# Antibody design against a DUF5659 domain-containing protein

The target, a DUF5659 domain-containing protein from the Parcubacteria group: MTMNQNNKDFRTADLSLTAALCVSGFVVEEMERVSPTRSVFIFQNSAGLQEGVNAYWRGDLRVEPQAFFNQLKTLKARIYER

The starting antibody Fv, with heavy (H:) and light (L:) chains each numbered sequentially: VH: EVQLVQSGAEVKKPGSSVKVSCKASGGSFRSSIINWVRQAPGQGLEWMGGINLNVGLANYAQKFQGRVTITADESTSTAYMELSSLRSEDTAVYFCARTDLRNHTGFDIWGQGTMVTVSS VL: QSVLTQPPSASGTPGLRVTISCSGSSSNIGSRYVNWYQHLPGTAPKLLIHSNNERPSGVPDRFSGSKSGTSASLAISGLQSEDEADYYCAALKAISWSSVFGGGTKLTVL

The predicted pose of the binder on its target:
């Protein structure tokens, strides 16, 4: 897997992808509120992160289901804390 | 400045279990993966498993699946590795090592190692 | 048996250059970051190279790493007597934080 981008950030508003990446060993560095009900999650980009993103969209990413659900709940709570 | 300090050397009988501790200080515990790596006498380094402290989930090398359990206690900033059904070939130095969850730059901080001797 | 293959030993002359190879497959080196560790027996290993070719702070620039296809290499220029150690390559799969190590190379400085 080779990183094709010079962009140091990976940004997504997709909650499910974000939770899956957290369970897979990545951490959200920053969250930016776009609207009262929408936030963008920011990861440090890397070839490893891109491997996770690609596996997610291929349907090949495997995550522990309770950890995934707990991360969804945690991320939702962060969105509405403000 | 992050440091990892491990528990002391142990002598164990075959068939028993050992639990080695790894206490972190001087940095963020939750933003880490704590890995366990061992080295048997005259042999190379061997990854056993690691725990993602942000979500509390451990992954293990296939060779050790079923015999190793890696846990953590956030209140004491301590990770643990327990290896069961010990055999003489489990005699080794056991290291804990950190990976920073943000950048995944390898095992950048290592504990001092814990000698575990399995003898009858 | 190590998943990654390294020569069991290497030697070099002070002031000259030595390289240590690491061979793997598409499922490890070919698709993962390669890290290198220096290990003086009786001490903890030390990270020398991460992400194929990047040096952590405090590692001299005479250490360099490279990766091509399913192989990786550590080069040490200006070889010094204190470089006598065991050297390990490792392939890190970030999405499961798993690592596999090479068998190690004992470097002797003559």
């Amino acid at each position: 897997m080779t990183m094709n981008q010079n962009n140091k950030d990976f940004r997504t508003a997709d909650l499910s992808l974000t939770a899956a990446l957290c369970v897979s060993g990545f951490v959200v560095e920053e969250m930016e509120r776009v609207s009262p009900t929408r936030s963008v999650f920011i990861f440090q980009n890397s070839a490893g992160l891109q491997e996770g993103v690609n596996a997610y969209w291929r349907g090949d990413l495997r995550v522990e289901p309770q950890a995934f659900f707990n991360q969804l709940k945690t991320l939702k709570a962060r969105i509405y804390e403000r | 400045e992050v440091q990892l300090v491990q528990s002391g050397a142990e002598v164990k009988k075959p068939g028993s279990s050992v639990k080695v501790s790894c206490k972190a200080s001087g940095g963020s515990f939750r933003s880490s993966i704590i890995n366990w790596v061992r080295q048997a006498p005259g042999q190379g380094l061997e990854w056993m498993g690691g725990i993602n402290l942000n979500v509390g989930l451990a992954n293990y090398a296939q060779k050790f699946q079923g015999r190793v359990t890696i846990t953590a206690d956030e209140s004491t900033s301590t990770a643990y590795m327990e290896l069961s059904s010990l055999r003489s070939e489990d005699t080794a130095v056991y290291f804990c090592a950190r990976t920073d969850l943000r950048n995944h730059t390898g095992f950048d901080i290592w504990g001092q190692g814990t000698m575990v001797t399995v003898s009858s | 048996q190590s998943v990654l293959t390294q020569p069991p030993s290497a030697s070099g002359t002070p002031g000259l250059r030595v390289t240590i190879s690491c061979s793997g497959s598409s499922s490890n080196i070919g698709s993962r970051y390669v890290n290198w560790y220096q290990h003086l027996p009786g001490t903890a290993p030390k990270l020398l190279i991460h992400s194929n070719n990047e040096r952590p702070s405090g590692v001299p620039d005479r250490f360099s790493g490279s990766k091509s296809g399913t192989s990786a290499s550590l080069a040490i220029s200006g070889l010094q007597s204190e470089d006598e150690a065991d050297y390990y390559c490792a392939a890190l799969k970030a999405i499961s934080w798993s690592s596999v190590f090479g068998g190690g190379t004992k470097l002797t400085v003559l």

All structures and binding effects described here are inferred by computation, and none has been observed experimentally.

1. L:Ala94, in CDR-L3, rests against the target's Gly48. How is predicted binding affected by L:A94V? Positively, and this becomes the working design. Valine reaches the target's Phe26 and Ala47 as well as Gly48, probably filling space that alanine leaves empty. Its neighbours adjust too: L:Tyr33 moves its hydrogen bond from the backbone of Ala47 to that of Gly48, L:Ile95 meets Gly52, and L:Ser96 gains a backbone-to-backbone hydrogen bond with Ser24.

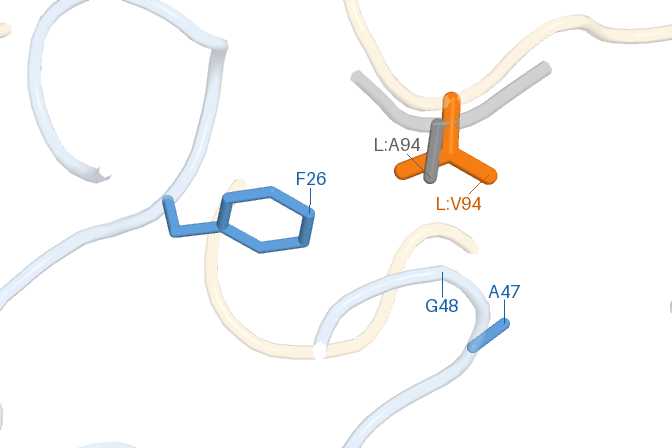
L:A94V beside the target's Phe26, Ala47 and Gly48, with the old side chain gray, the new one orange and target residues blue. Throughout, dashed lines are the polar contacts of just the one model drawn; the text goes by what most predictions agree on, which may be fewer bonds.

2. L:Ser96 now bonds to the target's Ser24 through its main chain. Does L:S96G compromise predicted binding relative to the working design? No, it is an improvement, and the mutation is carried forward. Glycine keeps the hydrogen bond, which needs no side chain, although L:Ile95 loses touch with Leu61. The contacts do not explain the gain; glycine may let the loop settle with less strain.

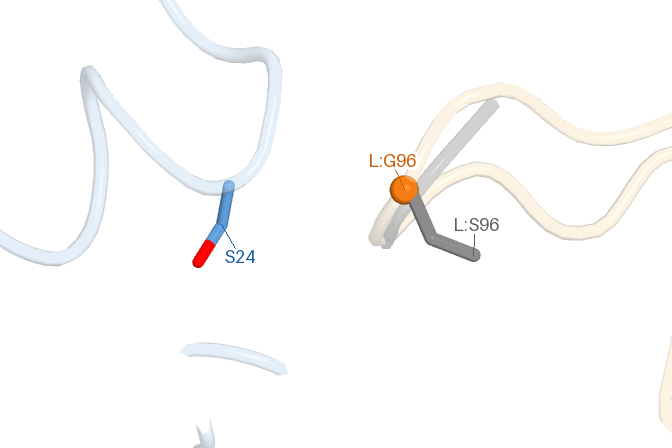
L:S96G beside the target's Ser24.

3. L:Gly96 holds that same backbone bond to the target's Ser24. Would you expect L:G96D to destabilise the complex? Yes, the complex is likely destabilised, and severely, so glycine stays. Aspartate only grazes Ser24, the hydrogen bond is gone, and L:Ile95 comes away from Glu51 and Gly52. A larger, charged side chain probably cannot fit where the backbones approach so closely.

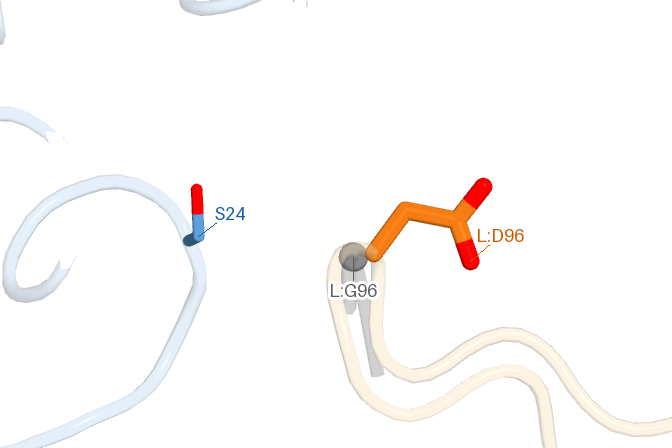
L:G96D beside the target's Ser24.

4. L:Trp97, also in CDR-L3, lies against the target's Ser24 and Gly25. Does L:W97L give better predicted affinity than the working design has? No, poorer affinity. Leucine retains the contact with Gly25 but gives up Ser24. These small target residues leave backbone accessible, which a broad, flat ring probably covers better than a branched aliphatic group does.

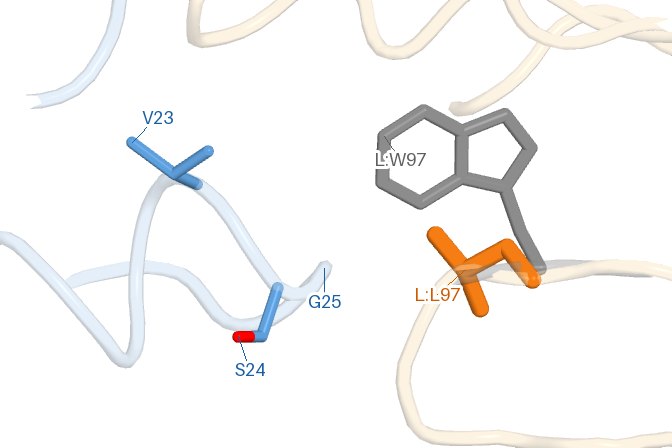
L:W97L with the target's Val23, Ser24 and Gly25.

5. H:Asn52, in CDR-H2, forms a hydrogen bond with the backbone of the target's Cys22. What does H:N52H do to predicted affinity? It reduces it sharply. Histidine keeps that bond, adds one to the backbone of Phe26 and touches Gly25, but H:Val55 parts from Val23 and H:Arg102 from Val27. The bulkier ring may wedge its neighbours off the target, costing more than the new bond returns.

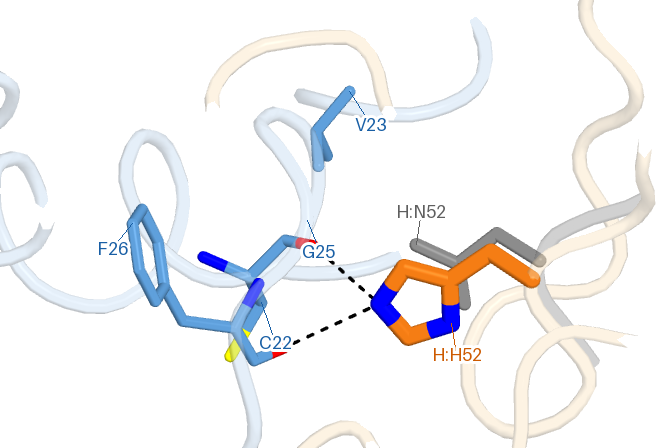
H:N52H with the target's Cys22, Val23, Gly25 and Phe26.

6. The working design still has L:Trp97 covering the target's Ser24 and Gly25. Does L:W97V render the binder less effective? Yes, it is predicted to bind less well. Valine merely brushes both residues, and L:Val94 loses its hold on Ala47 and Gly48. This suggests that tryptophan may help seat the rest of the loop as well as making its own contacts.

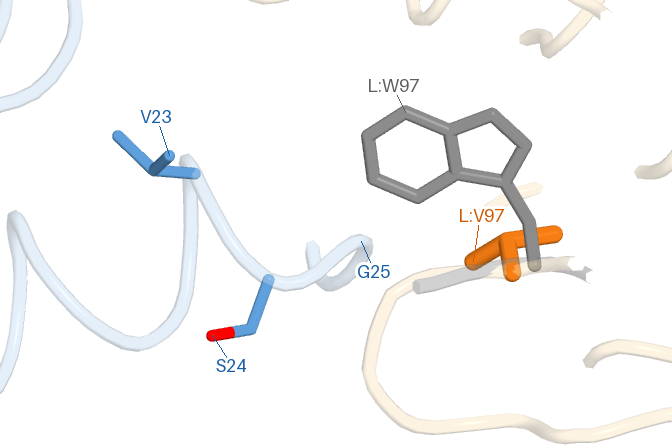
L:W97V with the target's Val23, Ser24 and Gly25.

7. H:His104, in CDR-H3, hydrogen-bonds to the backbone of the target's Gly25 and leans on Phe26. How is predicted binding affected by H:H104P? Negatively, and by a wide margin. The complex cannot be modelled reliably, so no new contacts can be described. Proline has no hydrogen-bond donor and restricts the backbone, so it may both remove an anchor and distort the loop.

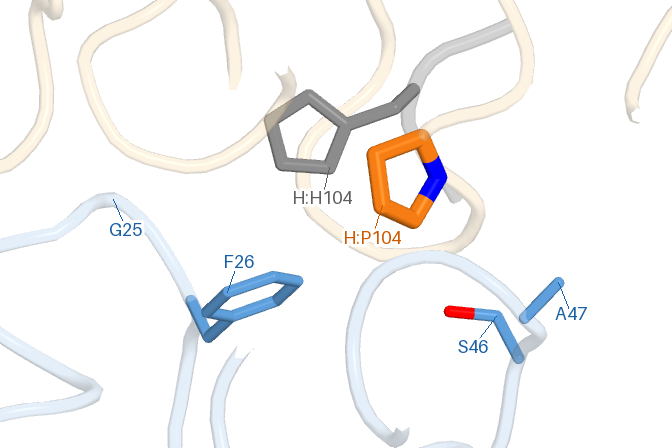
H:H104P with the target's Gly25, Phe26, Ser46 and Ala47.

8. L:Ile95 nestles among the target's Phe26, Glu51 and Gly52. Does L:I95M compromise predicted binding relative to the working design? Yes, it does. Methionine touches the same residues, while in the other chain H:Asn52 loses its hydrogen bond to Cys22. The local contacts offer no explanation, though a long, flexible side chain may position the binder less firmly than a β-branched one.

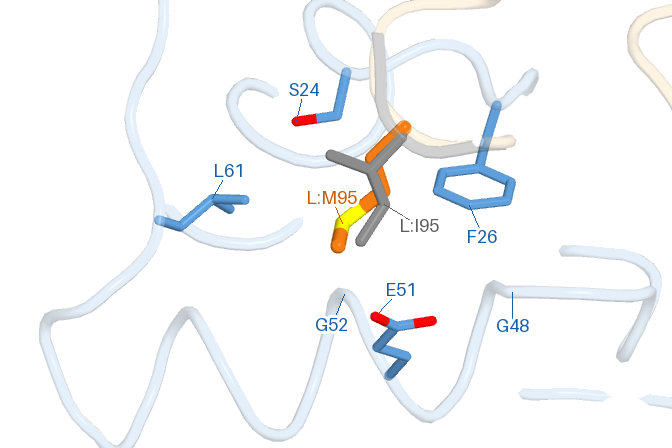
L:I95M with the target's Phe26, Glu51, Gly52 and nearby residues.

9. H:Arg102, in CDR-H3, runs alongside the target's Val27 and Glu29. Would you expect H:R102Y to destabilise the complex? Yes, the complex is likely destabilised. Tyrosine reaches both residues, but the bond from H:Asn52 to Cys22 again disappears. Arginine's positive charge may suit the acidic Glu29 better than a neutral ring does, although no salt bridge is evident.

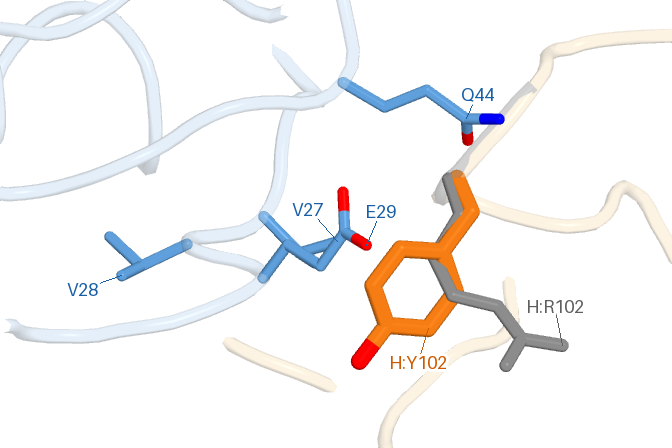
H:R102Y with the target's Val27, Val28, Glu29 and Gln44.

10. Next door, H:Leu101 sits against the target's Gly25 and Val27. Does H:L101I give better predicted affinity than the working design has? No, poorer affinity. Isoleucine keeps Val27 and trades Gly25 for Phe26, and H:Asn52 loses its bond to Cys22. The two side chains are equal in size, so branching closer to the backbone may crowd this spot.

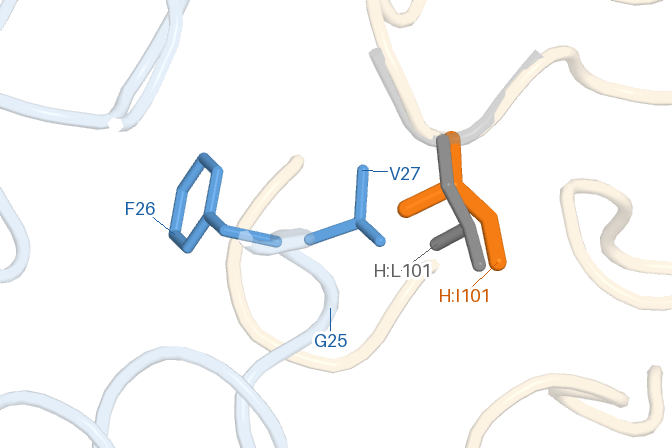
H:L101I with the target's Gly25, Phe26 and Val27.

11. Back in the light chain, L:Trp97 spans the target's Ser24 and Gly25. What does L:W97F do to predicted affinity? It reduces it. Phenylalanine makes only glancing contact with Val23 and Ser24. An aromatic side chain alone appears insufficient, and the wider reach of tryptophan's fused rings is probably what counts.

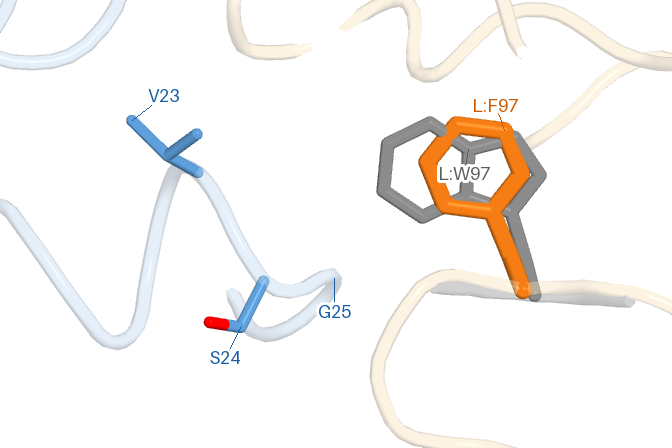
L:W97F with the target's Val23, Ser24 and Gly25.

12. L:W97A replaces the same tryptophan, over the target's Ser24 and Gly25, with a methyl side chain. Does it render the binder less effective? Yes, predicted binding is weaker. Alanine is left with a faint touch on Ser24. Like leucine, valine and phenylalanine, it seems to cover too little of this surface, and tryptophan stays.

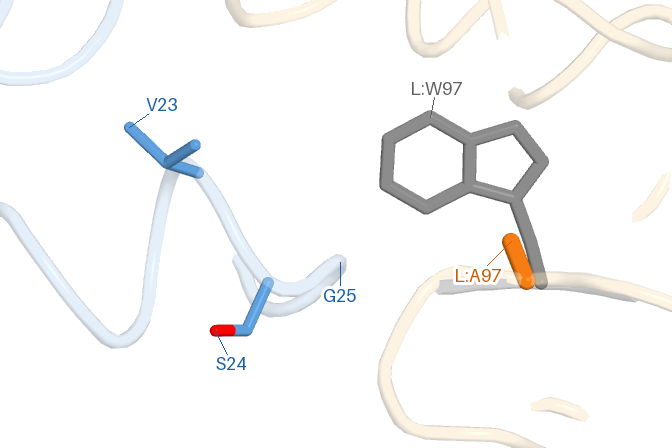
L:W97A with the target's Val23, Ser24 and Gly25.

13. H:Leu57, in CDR-H2, lies against the target's Glu64. How is predicted binding affected by H:L57A? Negatively. Alanine makes no lasting contact with the target. Glutamate has nonpolar carbons beneath its charged tip, and leucine is probably long enough to rest on them where alanine falls short.

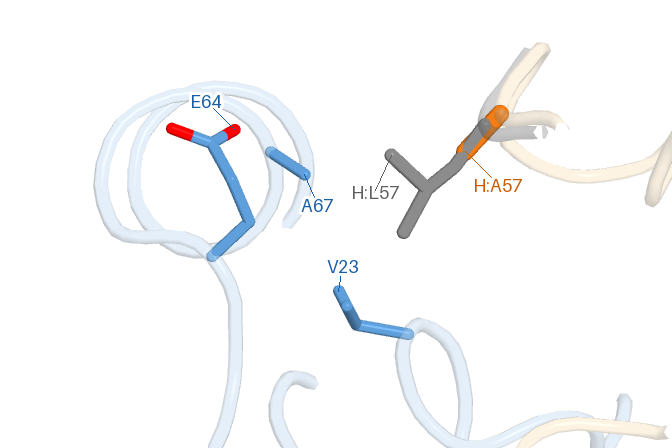
H:L57A with the target's Val23, Glu64 and Ala67.

14. H:Leu101 remains in contact with the target's Gly25 and Val27. Does H:L101A compromise predicted binding relative to the working design? No, it is an improvement, and this becomes the working design. Alanine only skims Gly25, Phe26 and Val27, but H:Ser31 in CDR-H1 now reaches Val27, H:His104 closes on Gly25, and L:Ile95 regains Leu61. Both leucine and isoleucine may be too bulky here, with alanine letting the surrounding loops move in.

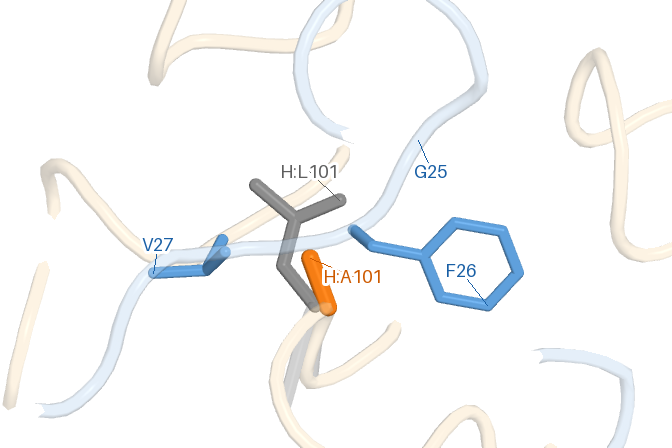
H:L101A with the target's Gly25, Phe26 and Val27.

15. L:Ile95 now touches the target's Phe26, Glu51, Gly52 and Leu61. Would you expect L:I95V to destabilise the complex? No, stability likely stays about the same, and isoleucine is retained. Valine keeps only Phe26, so the other contacts may contribute little. Valine also shares the β-branching that methionine lacks, which may be why it is tolerated.

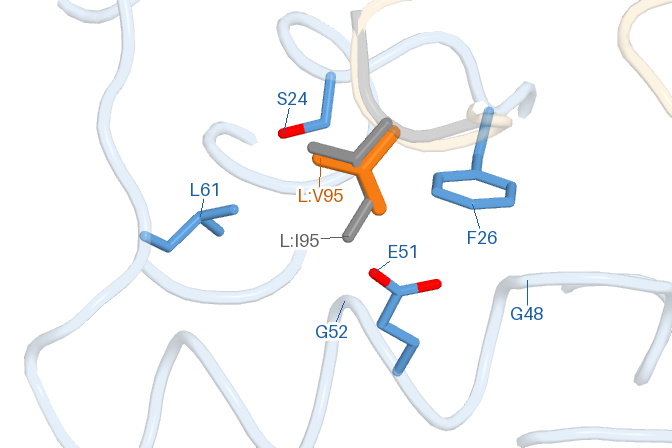
L:I95V with the target's Phe26, Glu51, Gly52, Leu61 and nearby residues.

16. H:Asn103, in CDR-H3, is in marginal contact with the target's Gln44, Ser46 and Ala47. Does H:N103I give better predicted affinity than the working design has? No, about equal affinity, so asparagine stays. Isoleucine touches the same residues just as lightly, and probably buries too little surface to profit from being hydrophobic.

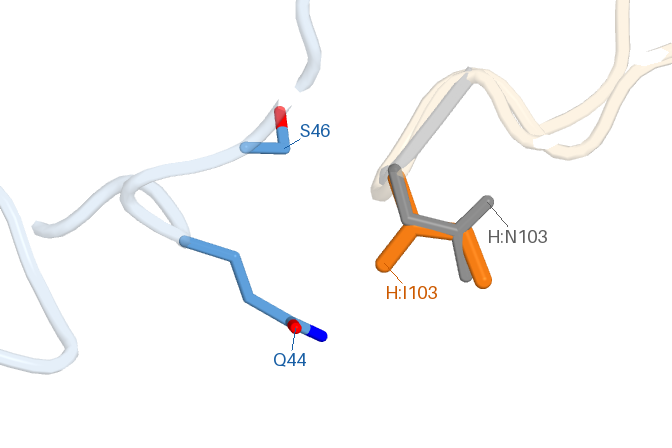
H:N103I with the target's Gln44 and Ser46.

17. H:N103D puts a negative charge on the same asparagine position, just within reach of the target's Gln44, Ser46 and Ala47. What does it do to predicted affinity? It leaves it essentially alone, and the working design is unchanged. Aspartate's contacts are equally faint. With polar, hydrophobic and acidic residues faring alike, this position probably faces mostly solvent.

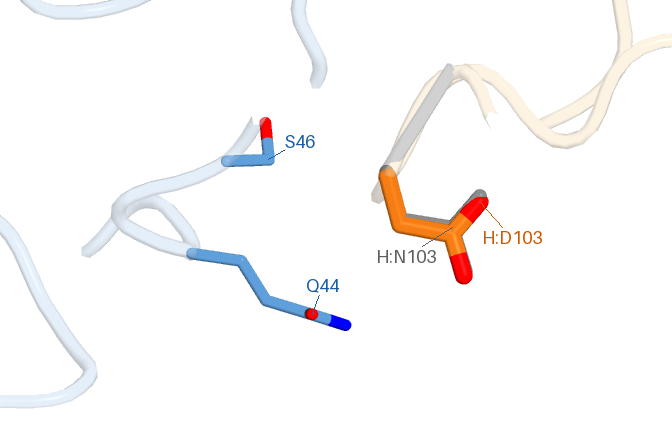
H:N103D with the target's Gln44 and Ser46.

The best design overall is design 14, which carries L:A94V + L:S96G + H:L101A. It is predicted to bind far better than the starting antibody, and its interface is modelled with confidence.

Its sequence: VH: EVQLVQSGAEVKKPGSSVKVSCKASGGSFRSSIINWVRQAPGQGLEWMGGINLNVGLANYAQKFQGRVTITADESTSTAYMELSSLRSEDTAVYFCARTDARNHTGFDIWGQGTMVTVSS VL: QSVLTQPPSASGTPGLRVTISCSGSSSNIGSRYVNWYQHLPGTAPKLLIHSNNERPSGVPDRFSGSKSGTSASLAISGLQSEDEADYYCAALKVIGWSSVFGGGTKLTVL

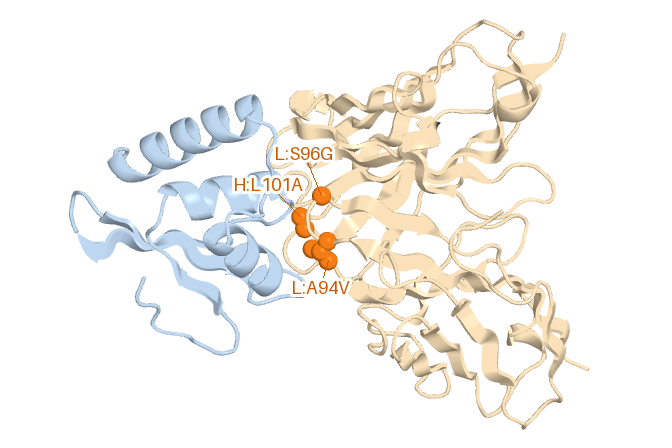
The whole final complex, with the target pale blue, the binder pale orange and the side chains that differ from the start shown as orange spheres.

The predictions favor a binder that fits closely around the target's Cys22 to Val27, where a helix ends in a loop and offers its backbone for hydrogen bonding. H:Asn52 bonds to Cys22, L:Gly96 to Ser24 and H:His104 to Gly25. These sites appear to want, respectively, a compact polar side chain, no side chain, and a hydrogen-bond donor that can also lie against Phe26. The largest predicted losses come from histidine at H:52, aspartate at L:96 and proline at H:104, so avoid added bulk, charge or backbone restriction at these anchors.

Around them, the predictions favor side chains sized to each site: tryptophan at L:97 over the target's Ser24 and Gly25, valine at L:94 against Phe26, Ala47 and Gly48, and isoleucine or valine at L:95 on Phe26. Leucine suits H:57 beside Glu64, and arginine is preferred to tyrosine at H:102 near Val27 and Glu29. H:101 does best as alanine, apparently by leaving room for its neighbours, while H:103 accepts each residue tried. Avoid shrinking L:97 or H:57, placing methionine at L:95, or filling H:101 with a bulky residue, since a side chain that makes more contacts of its own can still weaken predicted binding overall.